Q: The target is an AMP-activated protein kinase glycogen-binding domain-containing protein from the PVC group: MGTQSSGKRIKFQLQAEPGCEVFVAGSFNGWNPKKNRLKFAAGVYATTLVVTPGRHEYKFVVDGVWCVDPSCPEWAPNGLGSLNSVLTVG

The starting binder is a nanobody: EVQLVESGGGLVQPGGSLTLSCAASGFTSSIQISAWYRQAPGKKRELVAFISFVGNTQYMDSVKGRFTISRDNAKNSVYLQMNSLRAEDTAVYYCAAILFRRDEFSWGQGTLVTVSS

Backbone model:
């Protein structure tokens, strides 16, 4: 009765030099910068998460520094002098 | 470690057009997103348009269909074509960029656009 719709598998990808510690944080994980690590392979950092339907905002965290996802099609001002990336899961 | 220099501002009549340019120098290969912001007298600075390194664009609602942001990577330049200008478009326009691994905009000095009869 209280079960929400299943999420979809969403791939998060970021190109950066080898040897970085890369995470993704956003509305889907409570903005936790240490929960969802991306793994490096073939020149990119990537991970796949199950993300619930709806509009989510997120950023990458690279060696402790918050970064936008420059490859996403949409961004929103975050009121802090930067941008969040926007992901809509339908 | 990126420098942004705007140009192209000036006085224009309502209904007119103006092209703003933003030349980037320094560590330009790290630019991930370029943007135009504007600030009218007595108002907060507001986003006008974004363009990413891969060419994705986004506009504030009030300028959609009138303004176009574009990029020339060979010249390290970003442009804002402003058509059908209105008095409410009067503002100082700022070029801005987000670099990889930086969580805040680098800003230019601004260029004044005045839309008046």
């Amino acid at each position: 009765m209280g079960t929400q719709s299943s999420g979809k598998r969403i791939k998060f990808q970021l190109q950066a030099e080898p040897g970085c510690e890369v995470f993704v944080a956003g509305s889907f994980n409570g903005w936790n910068p240490k929960k969802n690590r991306l793994k490096f392979a073939a020149g990119v950092y990537a991970t796949t998460l199950v993300v619930t339907p709806g509009r989510h905002e997120y950023k990458f965290v690279v060696d402790g520094v918050w970064c936008v996802d420059p490859s996403c099609p949409e961004w929103a001002p975050n009121g802090l002098g930067s941008l969040n990336s926007v992901l809509t899961v339908g | 470690e990126v420098q942004l220099v705007e140009s192209g501002g000036g006085l224009v009549q309502p209904g007119g057009s103006l092209t703003l340019s933003c030349a980037a120098s320094g560590f330009t290969s790290s630019i991930q997103i370029s943007a135009w912001y504007r600030q009218a007298p007595g108002k907060k600075r507001e986003l006008v348009a974004f363009i990413s390194f891969v060419g994705n664009t986004q506009y504030m609602d009030s300028v959609k269909g009138r303004f176009t942001i574009s990029r020339d990577n060979a010249k390290n330049s970003v442009y804002l074509q402003m058509n059908s200008l209105r008095a409410e478009d009067t503002a100082v326009y700022y070029c801005a960029a987000i670099l990889f691994r930086r969580d805040e905009f680098s800003w230019g000095q601004g260029t004044l656009v005045t839309v008046s009869s």

Where do they meet?

A: Numbering each chain sequentially, the site includes the target's nonpolar V68, P70, W75 and L83, its charged E17, K59 and D63, and its L80–S82 loop. All structures and binding effects here are computed, not measured. Each step is compared with the baseline, the best design so far.

Q: Binder D103 forms a salt bridge with target K59, hydrogen-bonds to S82 and touches W66. How does D103F affect binding strength?

A: Predicted strength decreases. No reliable pose emerges, but the ring is probably too bulky here, and it cannot make aspartate's polar contacts.

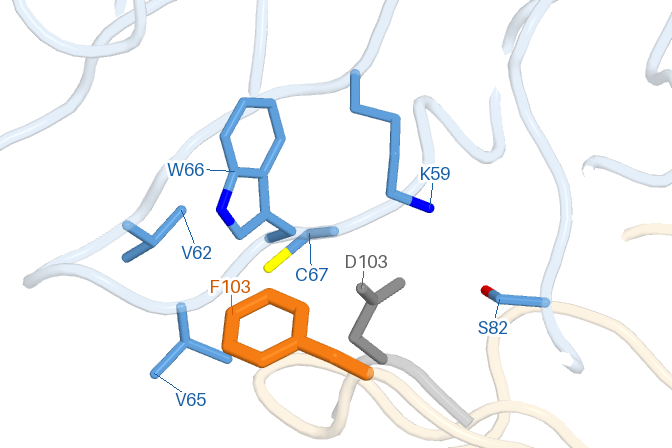
D103F overlaid on the earlier pose, with the old side chain gray, the new one orange, and target residues including K59, W66 and S82 blue. These views use one predicted model apiece and draw its polar contacts as dashes; some don't hold up in repeat predictions, and the text doesn't count them.

Q: Binder S52 rests against target W75. What does S52T do to the interaction?

A: It is predicted to loosen it. The pose is uncertain, though there may be too little room for threonine's extra methyl group.

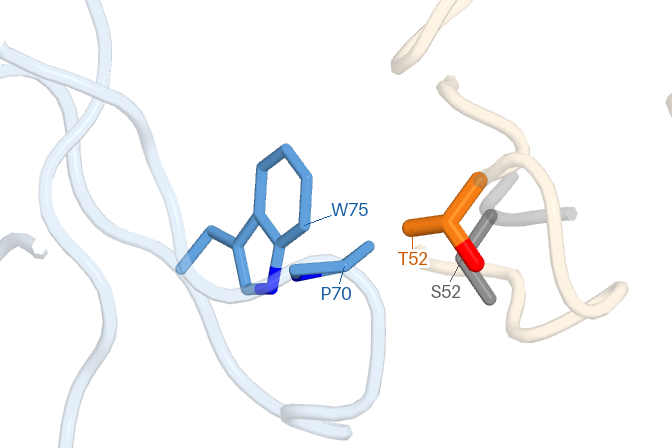
S52T with target P70 and W75.

Q: Binder E104 only grazes target G81 and S82. Does E104R give better affinity than the baseline?

A: Yes, predicted affinity is better, and the edit is kept. R104 hydrogen-bonds to the backbone of target L80. Arginine can donate a hydrogen bond to a carbonyl where glutamate cannot, which may explain the gain.

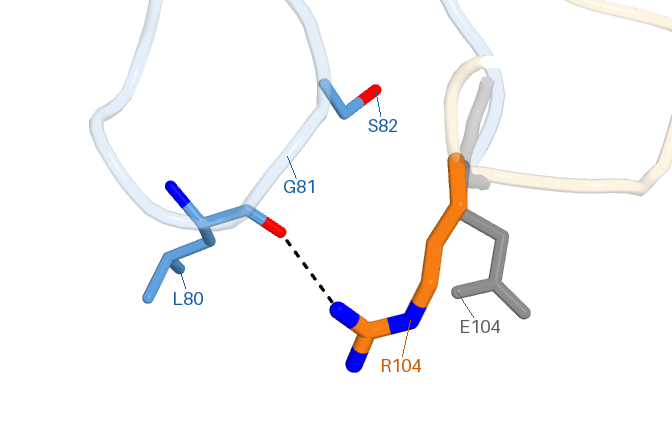
E104R with target L80, G81 and S82.

Q: Binder F50 lies against target W75. In what direction, if any, would F50I move binding?

A: Sharply upward in the prediction, so it joins the baseline. I50 still touches W75, while binder L47 gains target P77 and binder I33 loses target L83. The smaller hydrophobic side chain may let the surfaces settle together better.

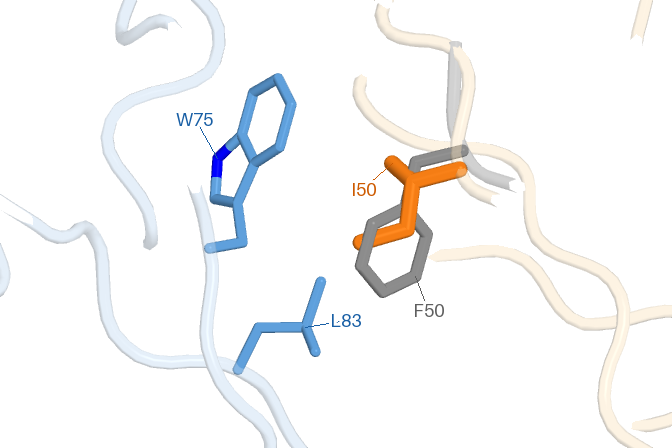
F50I with target W75 and L83.

Q: Binder F105 touches target S82 and L83, and its backbone hydrogen-bonds to that of G81. Which way does binding go with F105P?

A: Downward: modelled binding deteriorates greatly. P105 keeps only S82, although binder R101 picks up target V62 and C67. Proline lacks both a backbone NH and phenylalanine's reach, which likely costs the G81 bond and the L83 contact.

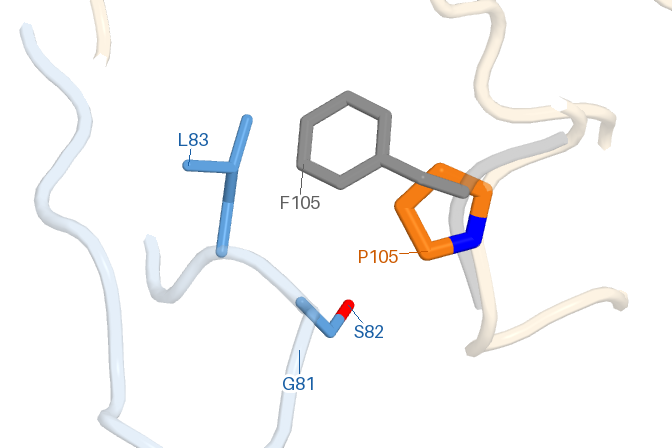
F105P with target G81, S82 and L83.

Q: Binder I98 sits against target S82 and L83. What is the impact of I98L?

A: Computed binding strength decreases. L98 keeps target L83 but trades S82 for V68. Both side chains are hydrophobic and alike in size, so the position of the branch probably matters.

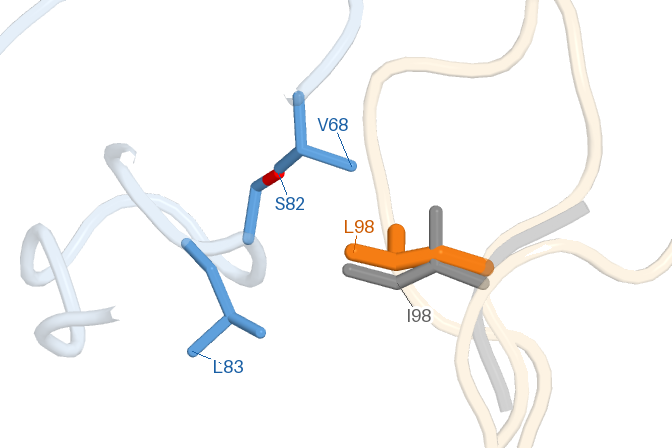
I98L with target V68, S82 and L83.

Q: Binder S52 now bonds to target P70's backbone as well as touching W75, and binder R101 forms salt bridges with target E17 and D63. What does S52M+R101I do?

A: It greatly loosens the predicted interaction, leaving no dependable pose. Methionine may crowd a small polar spot, and isoleucine cannot form salt bridges, but their effects cannot be separated.

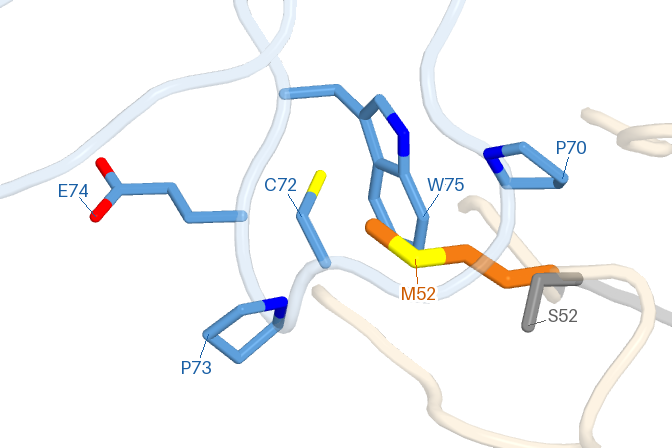
S52M overlaid on the earlier pose, with target residues including P70 and W75.

Q: Binder Q58 touches target E74 and hydrogen-bonds to W75's backbone. Does Q58M improve affinity?

A: No, expected affinity is about equal, so Q58 stays. M58 lies against both residues without the hydrogen bond, while binder S52 gains packing with target P70, and binder F100 with target C67. That packing may offset the lost bond.

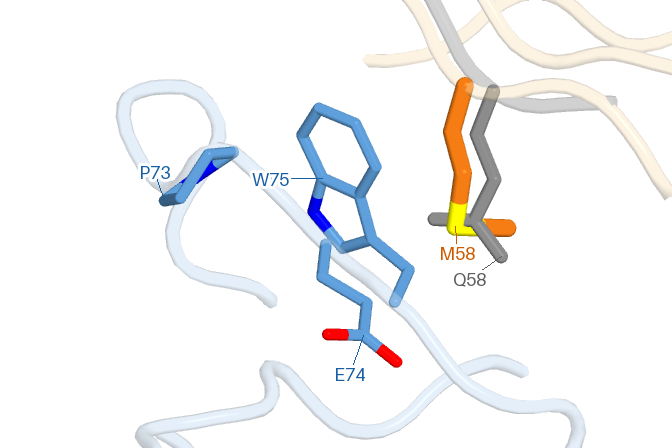
Q58M with target P73, E74 and W75.

Q: Returning to binder I98, beside target S82 and L83, where would I98F move binding?

A: Far downward, by the prediction. F98 touches target V68 and S82 but not L83, and binder F105 loses target S82. The larger ring may disturb its neighbor's fit as well as its own.

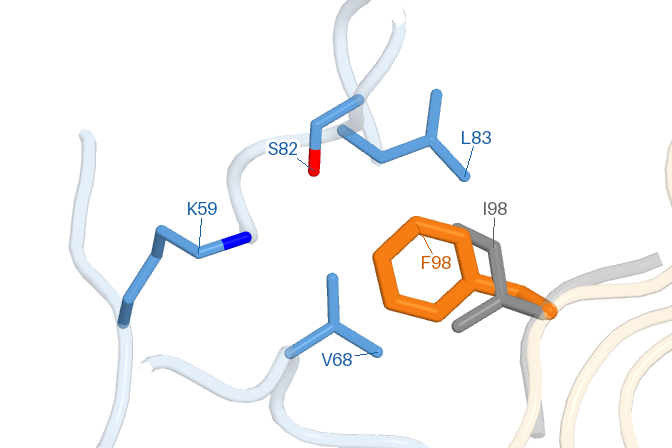
I98F with target K59, V68, S82 and L83.

Q: Binder D103 still engages target K59, W66 and S82. What is the direction of any change with D103S?

A: Downward: predicted binding deteriorates. S103 touches W66 and bonds to S82 through its backbone, but the salt bridge is gone. Binder I98, F100 and R101 gain packing, while binder S52 and N56 lose hydrogen bonds to the backbone of target P70 and S71. The polar losses seem to outweigh the gains.

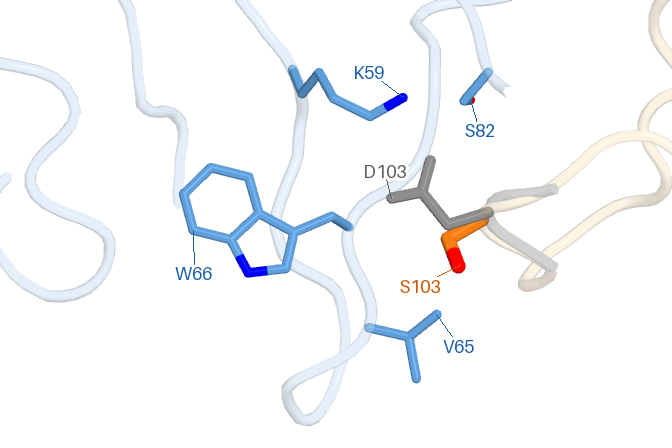
D103S with target K59, V65, W66 and S82.

Q: Binder R102 has no lasting contact with the target. How does R102K affect binding strength?

A: Computed strength is essentially unaffected, and R102 stays. Lysine makes no stable contact either and preserves the charge, so the target probably sees little difference.

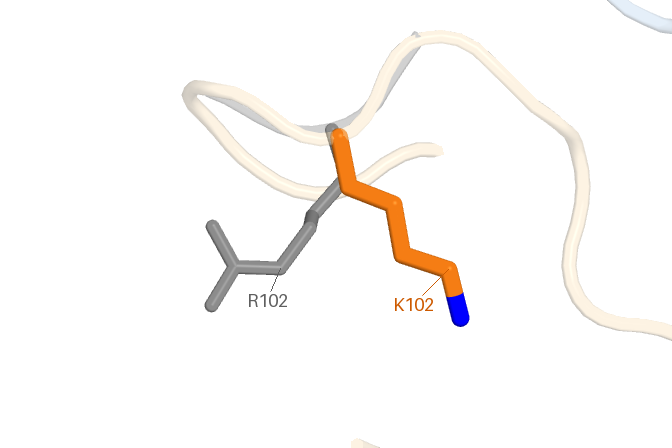
R102K, with no target residue near enough to draw.

Q: Binder R101 pairs with target E17 and D63, and binder D103 contacts target K59, W66 and S82. What does R101K+D103Y do to the interaction?

A: The modelled interaction loosens greatly, and the binder cannot be placed with confidence. Tyrosine may be too large, echoing D103F, and lysine may bridge the acids less well, but this step isolates neither.

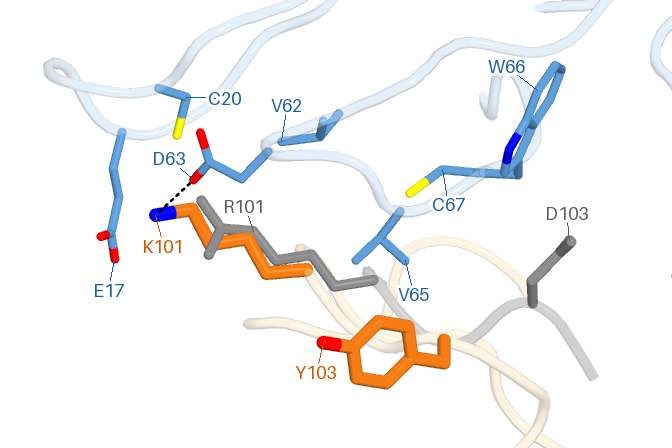
R101K+D103Y with target residues including E17, D63 and W66.

Q: Does I98E, at the binder position touching target S82 and L83, give better affinity?

A: No, predicted affinity is far poorer. E98 forms a salt bridge with target K59 and a hydrogen bond with S82, while binder D103 loses those same interactions. Binder S52 and F100 add some packing. The new acid appears merely to take over D103's partners while putting charge in a hydrophobic spot.

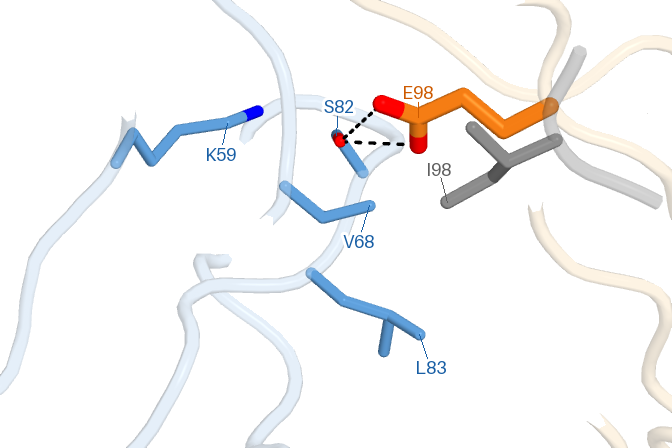
I98E with target K59, V68, S82 and L83.

Q: And which way would I98T, replacing that same isoleucine by target S82 and L83, move binding?

A: Downward in the prediction. T98 holds no consistent contact with the target. Threonine branches like isoleucine, but is probably too short and polar to substitute for it.

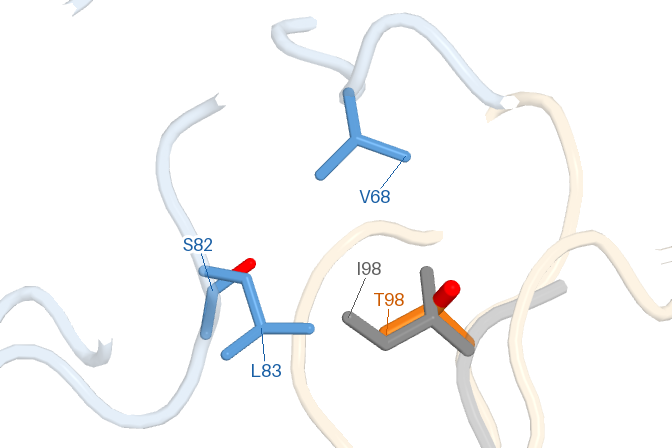
I98T with target V68, S82 and L83.

Q: Binder Q32 touches target P70, and binder D103 has its contacts with target K59, W66 and S82. Which way does binding go with Q32V+D103T?

A: Upward: predicted binding improves, and both edits enter the baseline. V32 stays on P70. T103 gives up the salt bridge, but touches W66, hydrogen-bonds to W66's backbone and uses its own backbone to bond with S82. Binder I33, F100 and R101 gain target P70, A16 and V62, respectively. Valine may suit the nonpolar proline ring, and the W66 bond, which serine did not make, may compensate for K59. Neither edit can be credited alone.

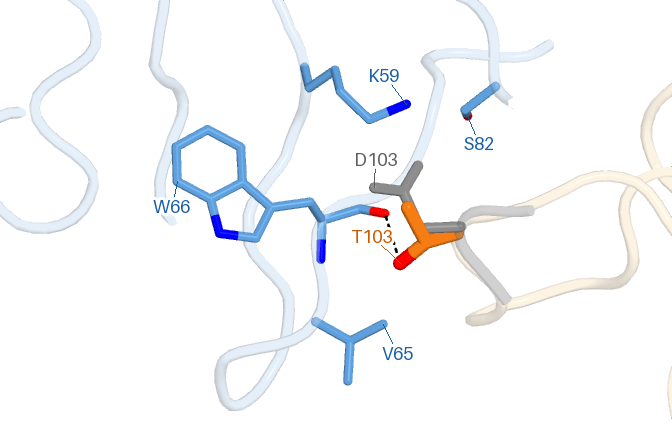
D103T with target K59, V65, W66 and S82.

Q: Binder R104 bonds to target L80's backbone and touches G81, while binder F105 bonds to target G81 and rests on S82 and L83. What is the impact of R104L+F105L?

A: Expected binding strength decreases greatly. L104 keeps G81 but loses the L80 bond. L105 keeps its backbone bond and touches G81 and S82, but not L83. Elsewhere, binder I33 shifts from target P70 to V68 and L83, binder R101 gains target C67, and binder Q58 loses packing with target W75. Either edit, or both, could be responsible through a poorer hold on this stretch of the target.

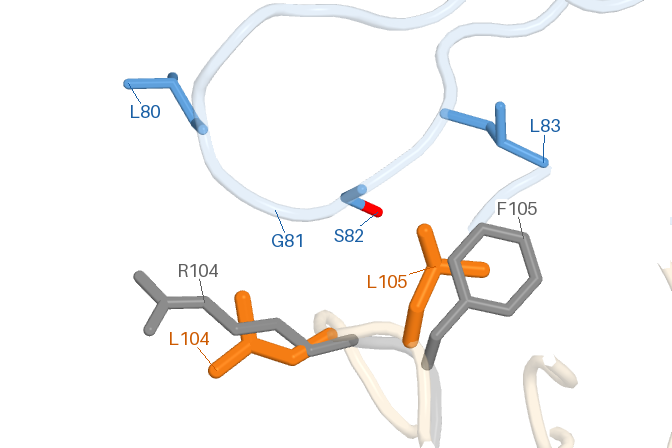
R104L+F105L with target L80, G81, S82 and L83.

Q: Which design comes out best overall?

A: The one carrying Q32V+F50I+D103T+E104R, which has a confidently modelled interface and is predicted to bind far better than the start: EVQLVESGGGLVQPGGSLTLSCAASGFTSSIVISAWYRQAPGKKRELVAIISFVGNTQYMDSVKGRFTISRDNAKNSVYLQMNSLRAEDTAVYYCAAILFRRTRFSWGQGTLVTVSS

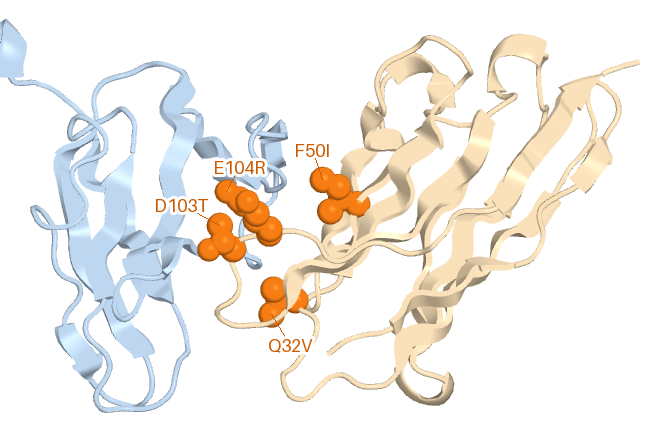
The whole final complex, with the target pale blue, the binder pale orange and the side chains that differ from the start as orange spheres.

Q: What does this target want from a binder?

A: The predictions favor compact side chains around target P70 and W75. In the binder, isoleucine does much better than phenylalanine at 50, serine beats threonine at 52, and V32 and I33 cover the target's P70. Binder S52, N56 and Q58 hydrogen-bond to the target backbone, though methionine serves about as well at 58.

In the binder's CDR3 loop, they favor isoleucine at 98 and phenylalanine at 105 against target L83, and arginine at 104 to reach target L80's backbone. Binder R101 complements target E17 and D63, although it is never edited alone. Position 103 suits a modest polar side chain with a partner to bond to: aspartate, or threonine when accompanied by V32. Position 102 accepts arginine or lysine.

The predictions argue against aromatic rings or serine at 103, extra bulk at 52, proline at 105, and leucines at 104 and 105 together. At 98, every change tried in shape, size or polarity lowers predicted binding, even the one that brings a salt bridge.